Engineer: The target is an IS110 family transposase from Paenibacillus, possibly just one domain of it: MQPVVGIDVAKGISVIQAFIDRNEPYGRMKNLQHGEKGFEQLGELLETLKQASGVEPVVVLEATGHYHRSLTEYLKRSGWTHYIV

The starting design is an 84-residue minibinder: SEEEEAEERAEIYIREFLLYAGASPEDIEENFSEFLRALFAEFRREFPGPGSPGESRLRFLTDLTYFALELIELLRKLLRRQSR

The two are predicted to dock like this:
């Protein structure tokens, strides 16, 4: 079991979809506002996935010029595994 | 069969790609972002066409991530067999 969260980053907002395992969506596709409240919601999701699976979730996102920087700073600061493609 | 031929081509492609990268499974794990970007570039023509919703792009991105993780496991198995 390996959770993965895909994030489609745009200006000030991202669209996310979590998976608890391959081909197993966890919840629905959601919008995530960039900022303290949105990133707190992302952290809660990632912690839930970690507890449910017993393994570290993987976050993956495409680079979007400038728009993804606050998100990647949050992920780094919080210690979540993430990959930028 | 077409399915068997496709699987054989995928295995050859994966081996050639990894030999080109000069990477062991451990190297790929340490450099996963670069590996994932290379896979994304190689499978770009499989990307959903213009005008596709963002959900299609997210699905492609996450499917490619799972594919990469499975490739690492396949490589570990192949190298374990060859080490004997």

Where does it sit?

Analyst: Its third helix lies across the target's strands, over V4, G6, V15, F19 and V60, and reaches the loop carrying R22. Its second helix meets target Y83, I84 and V85. The structures and binding outcomes here are all computed, and none is measured.

Engineer: Would F17I/G54V hurt the binder's grip on the target?

Analyst: No, it is predicted to improve it, and this design becomes the parent. In helix 3, G54 only grazes target D8, whereas valine rests against target D8 and V15. Position 17, in helix 1, has no lasting contact either way. Filling the space beside the glycine plausibly helps, though the swaps aren't separated.

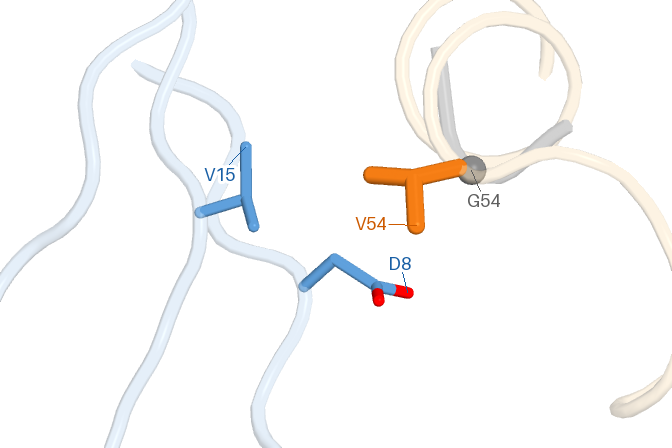
G54V beside target D8 and V15, with the old side chain gray, the new one orange and target residues blue. Each close-up shows one of several predicted models, with close polar atoms joined by dashes; only those that persist from model to model count as bonds in the text.

Engineer: Suppose L61A/I72M were present. Would this be a poorer binder?

Analyst: Yes, a poorer one by prediction, so the parent stays. Binder L61, in helix 3, covers target V60 and L61, while alanine hardly reaches V60. Neither residue at 72 engages the target. Lost hydrophobic contact is the likelier cause.

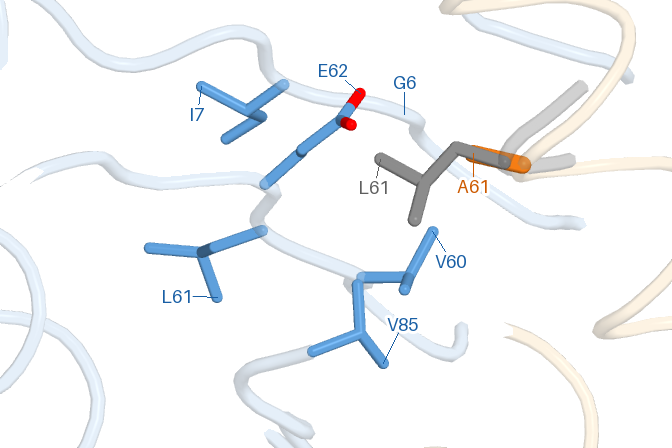
L61A with target G6, I7, V60, L61, E62 and V85.

Engineer: How would you describe the impact of L36W/R44Y/T65I?

Analyst: Negative, in the prediction, and it is dropped. Isoleucine at 65 extends threonine's contact with target V4 to V58, V60 and Y83. But tryptophan loses the hold that L36, in helix 2, has on target Y83 and V85, and tyrosine loses loop residue R44's salt bridge to target E62. Those losses may outweigh the gain.

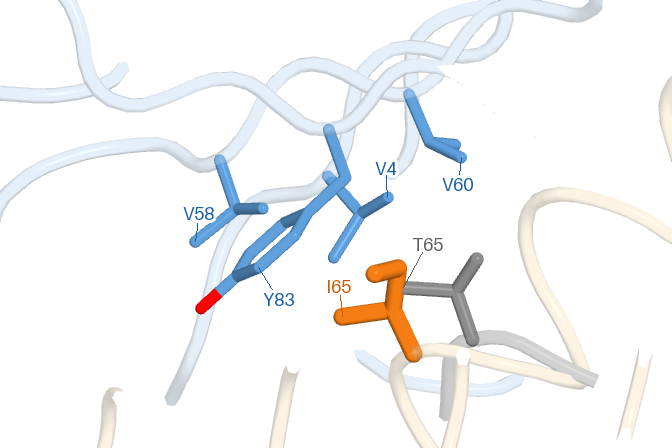
T65I among target V4, V58, V60 and Y83.

Engineer: If R44Y/E55M were made, would binding suffer?

Analyst: Yes, it is expected to, and the parent stands. Methionine at 55, in helix 3, touches target M29 just as glutamate does. The R44 salt bridge disappears again, as do helix 2's contacts with target Y83. The shared swap makes R44Y a suspect, without isolating it.

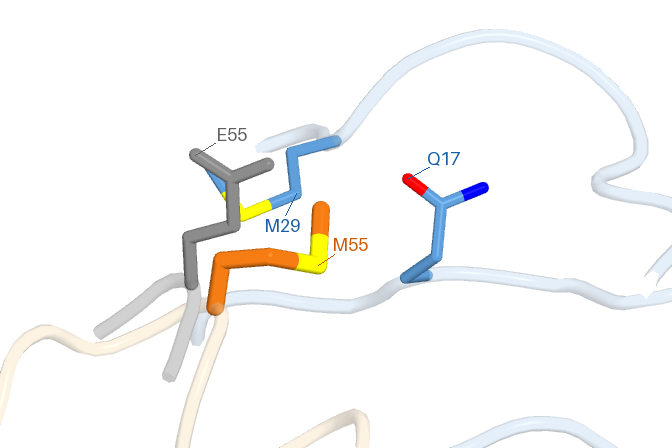
E55M near target Q17 and M29.

Engineer: Does F32Y/E70R push affinity up or down?

Analyst: Down, as computed, so neither swap is kept. Binder E70, in helix 3, pairs with target R22, and arginine puts two positive charges together there, probably a repulsion. Tyrosine at 32, in helix 2, also gives up phenylalanine's contact with target Y83.

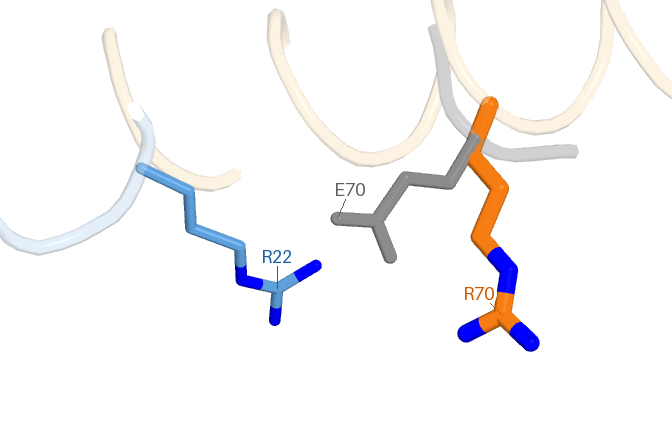
E70R next to target R22.

Engineer: Will the target be bound less tightly after F32W/S33N?

Analyst: Yes, the prediction is weaker binding, and the parent is unchanged. Tryptophan loses F32's contact with target Y83, and asparagine loses S33's faint touch on target Y83 and I84. Larger side chains may fit this part of helix 2 poorly.

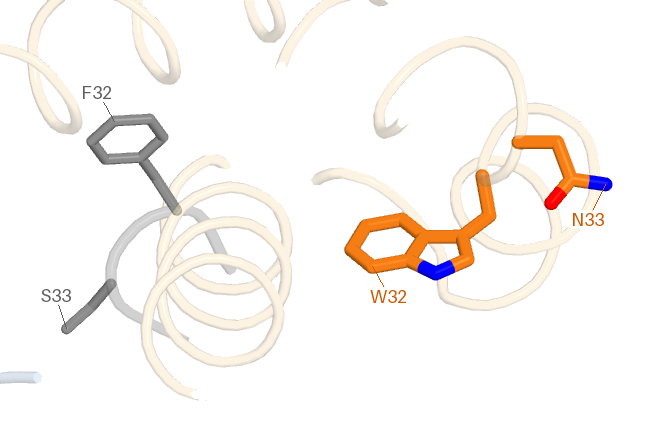
F32W/S33N with the old binder laid onto the new pose, and no target residue close enough to draw.

Engineer: Would Y20Q hurt the binder's grip?

Analyst: No, predicted binding improves greatly, making this the new parent. Tyrosine at 20, in helix 1, has no lasting target contact. Glutamine lies against target Y83 and hydrogen-bonds to the backbone of I84, a natural use for an amide beside a strand. Binder Y13 also gains a hydrogen bond to target E62 and contact with V85, while binder F32 and L36 let go. Helix 1 appears to take over this patch from helix 2.

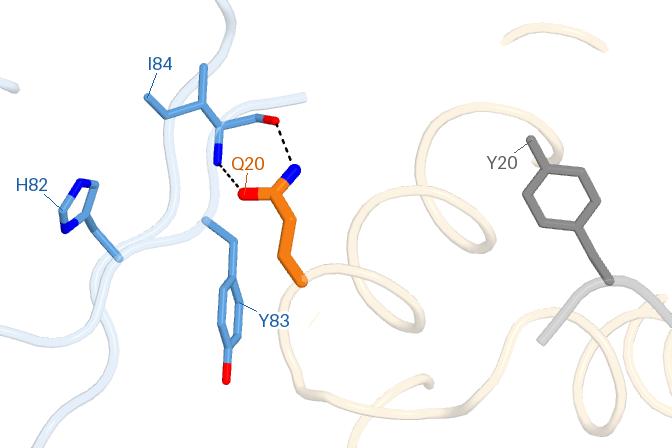
Y20Q with target H82, Y83 and I84, the old binder laid onto the new pose.

Engineer: Suppose R59Q/Y66K were present. Would it bind more poorly?

Analyst: Yes, far more poorly by prediction, and it is discarded. In the parent's helix 3, R59 rests on target F19 and hydrogen-bonds to N23. Y66 hydrogen-bonds to the backbone of target Q2 and V4 and nestles against F19, D21 and R22. The variant can't be placed reliably, so its contacts are unknown, but losing both anchors could explain the fall.

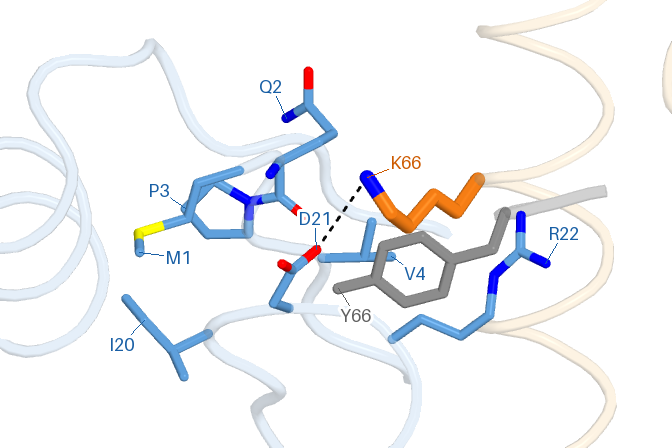
Y66K with target M1, Q2, P3, V4, I20, D21 and R22.

Engineer: What is the impact of Q20L/L58M?

Analyst: Strongly negative, as modelled, so the parent stays. Methionine keeps binder L58's contacts with target G6, I7, D8, V15 and M29, and adds I16 and Q17. Leucine at 20 cannot make glutamine's hydrogen bond and leaves the target. Binder Y13 detaches too, and helix 2 contacts return. I suspect the lost amide, though methionine may contribute.

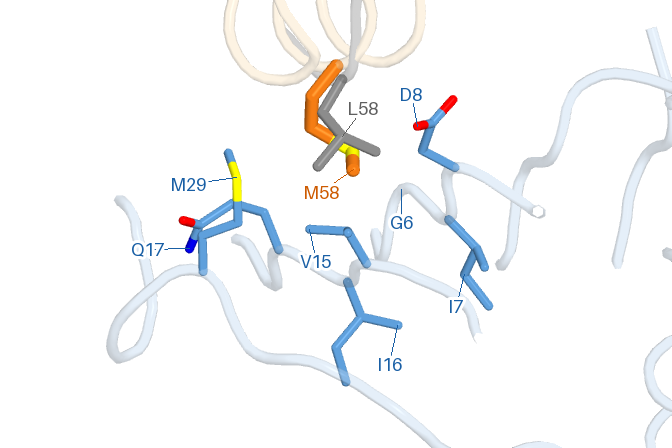
L58M among target G6, I7, D8, V15, I16, Q17 and M29.

Engineer: If R59M/T62I were made, would binding suffer?

Analyst: Yes, predicted binding suffers badly, and both swaps are dropped. Methionine still touches target F19 and adds Q17, but loses R59's hydrogen bond to target N23. Isoleucine at binder 62, in helix 3, keeps threonine's contacts with target V4 and F19 and adds G6 and Q17. The missing bond or crowding could outweigh the extra contact.

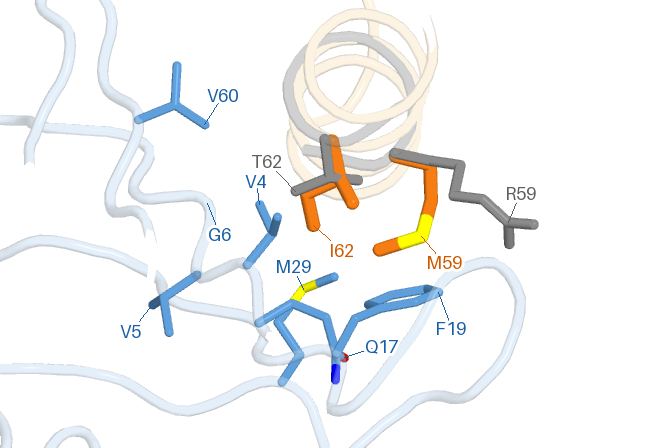
R59M/T62I with target V4, V5, G6, Q17, F19, M29 and V60.

Engineer: Which way does V54T/R57K push affinity?

Analyst: Sharply down, in the prediction, and the parent stands. Threonine keeps valine's contacts with target D8 and V15 but loses M29. Lysine preserves R57's salt bridge from helix 3 to target D8. A hydroxyl may suit this partly hydrophobic spot poorly, but such modest contact changes don't explain so large a drop.

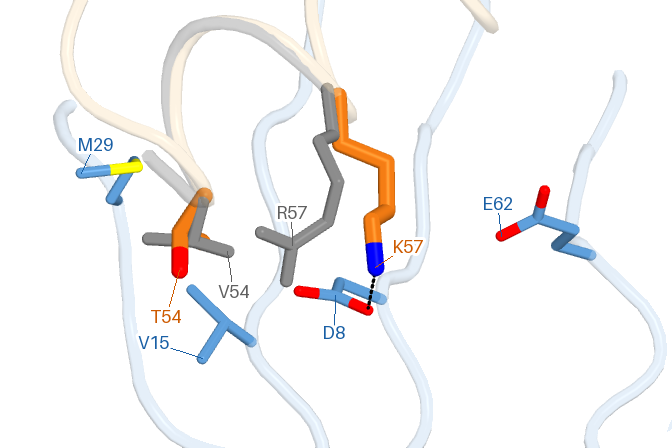
V54T/R57K with target D8, V15, M29 and E62.

Engineer: Will the target be bound less tightly after I17A/Y66M/F67I?

Analyst: Yes, less tightly as computed, so none is kept. Binder I17 by now touches target Y83 and V85, and alanine reaches neither. Methionine fills much of Y66's place but lacks its hydrogen bonds to the target backbone. Isoleucine at 67 meets target R22 more fully than phenylalanine does. Binder Y13 also disengages, so both ends of the interface may be weakened.

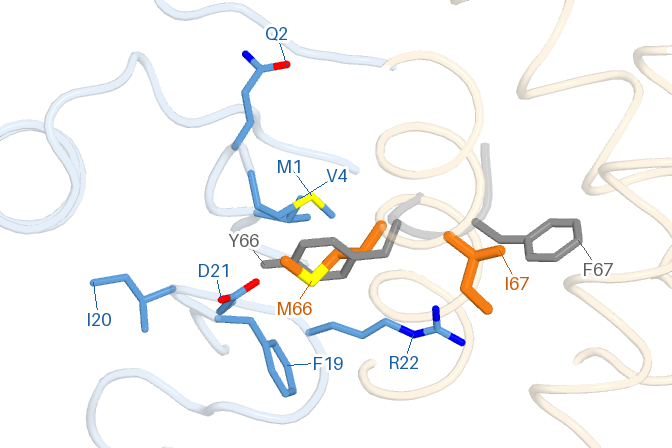
Y66M/F67I with target M1, Q2, V4, F19, I20, D21 and R22.

Engineer: Would E42Q/R44L hurt the grip?

Analyst: Yes, it is predicted to weaken it greatly, and the parent remains. Binder E42, in helix 2, forms a salt bridge with target R22, which neutral glutamine only brushes. R44 has no lasting target contact in this parent, nor does leucine. That points toward the lost charge pair, though leucine could also disturb the binder's loop.

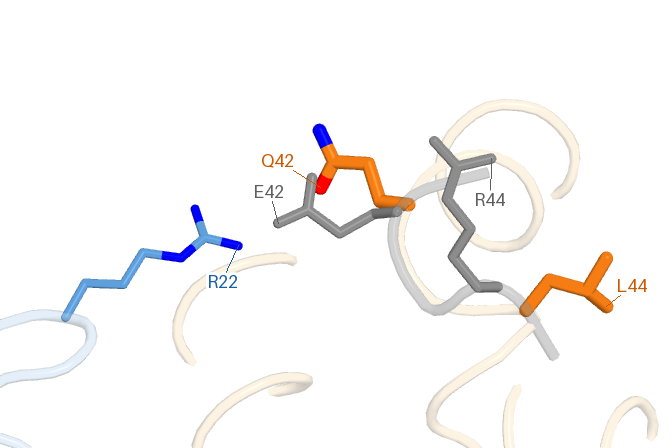
E42Q/R44L with target R22.

Engineer: Suppose A21M/T62V/L69Q were present. Would this be a poorer binder?

Analyst: No, a better one by prediction, and it becomes the parent. Methionine at 21, in helix 1, touches target Y83, as alanine does. Valine at 62 keeps the contacts with target V4 and F19, replacing threonine's hydroxyl with a methyl. Glutamine at 69, in helix 3, only skims target Q2 and V58, whereas leucine sits against Q2. A better hydrophobic match at 21 or 62 is plausible, but the contacts don't single out a cause.

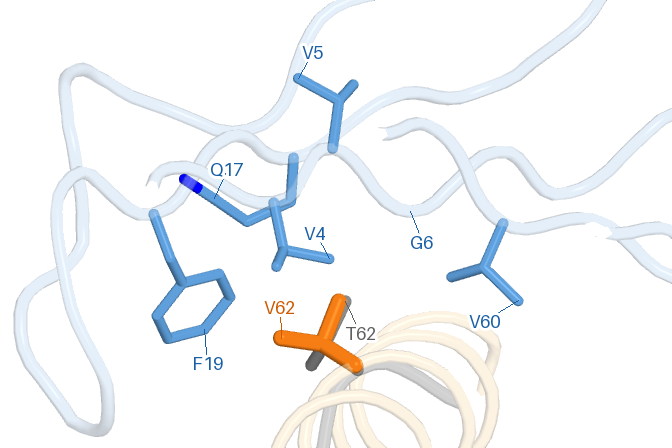
T62V with target V4, V5, G6, Q17, F19 and V60.

Engineer: How would you describe the impact of L58I?

Analyst: Negligible, as predicted, so the parent keeps leucine. Isoleucine retains target G6, D8 and V15, trading I7 and M29 for I16. This spot in the middle of the site seems to accept either shape.

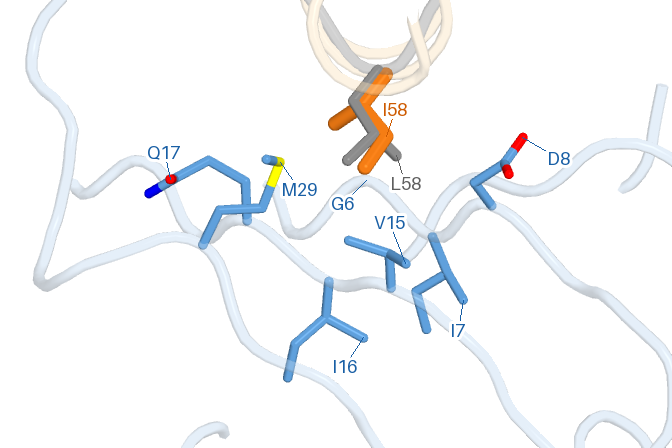
L58I among target G6, I7, D8, V15, I16, Q17 and M29.

Engineer: If Q20Y/M21V were made, would binding suffer?

Analyst: Yes, severely in the prediction, and it is dropped. Both positions lose target Y83, and the hydrogen bond to target I84 goes. Binder Y13 releases the target while F32 and L36 return. This mirrors the Y20Q round, suggesting the glutamine matters most, though valine may add to the loss.

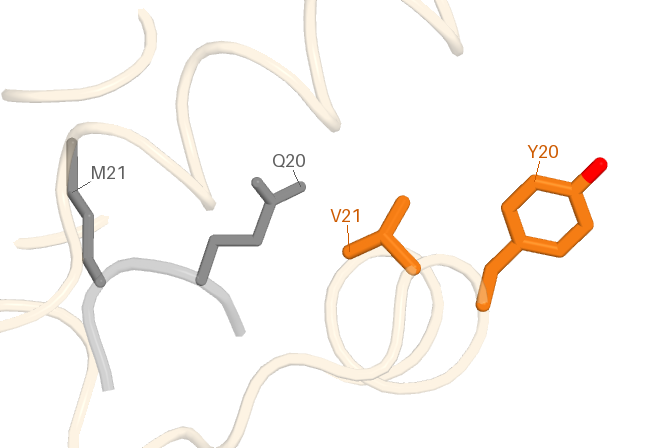
Q20Y/M21V with the old binder laid onto the new pose, and no target residue close enough to draw.

Engineer: Which design comes out best overall?

Analyst: The one carrying F17I/Y20Q/A21M/G54V/T62V/L69Q. It has a confidently modelled interface and is predicted to bind far better than the start: SEEEEAEERAEIYIREILLQMGASPEDIEENFSEFLRALFAEFRREFPGPGSPVESRLRFLVDLTYFAQELIELLRKLLRRQSR

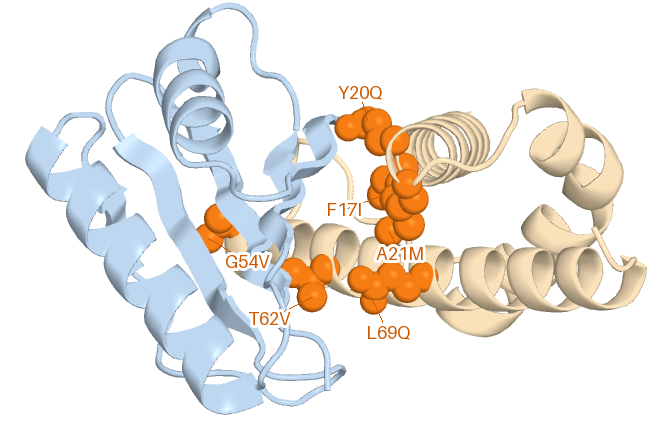
The final complex, target pale blue and binder pale orange, with side chains that differ from the start as orange spheres.

Engineer: So what does this target want from a binder?

Analyst: The predictions favor a hydrophobic face on helix 3 against the target's strands: valine at 54 and 62, leucine or isoleucine at 58, and leucine at 61. On helix 1, they most clearly favor glutamine at 20, bonded to the backbone of target I84, with binder Y13, I17 and M21 covering target E62, V85 and Y83.

Around that face, they favor tyrosine at 66 for the target backbone near Q2, arginine at 57 for target D8 and at 59 for target F19 and N23, and glutamates at 42 and 70 facing target R22. Most of these preferences are inferred from combined swaps. They argue against shrinking the hydrophobic side chains, placing a positive charge opposite target R22, or trading hydrogen bonds and salt bridges for extra nonpolar contact.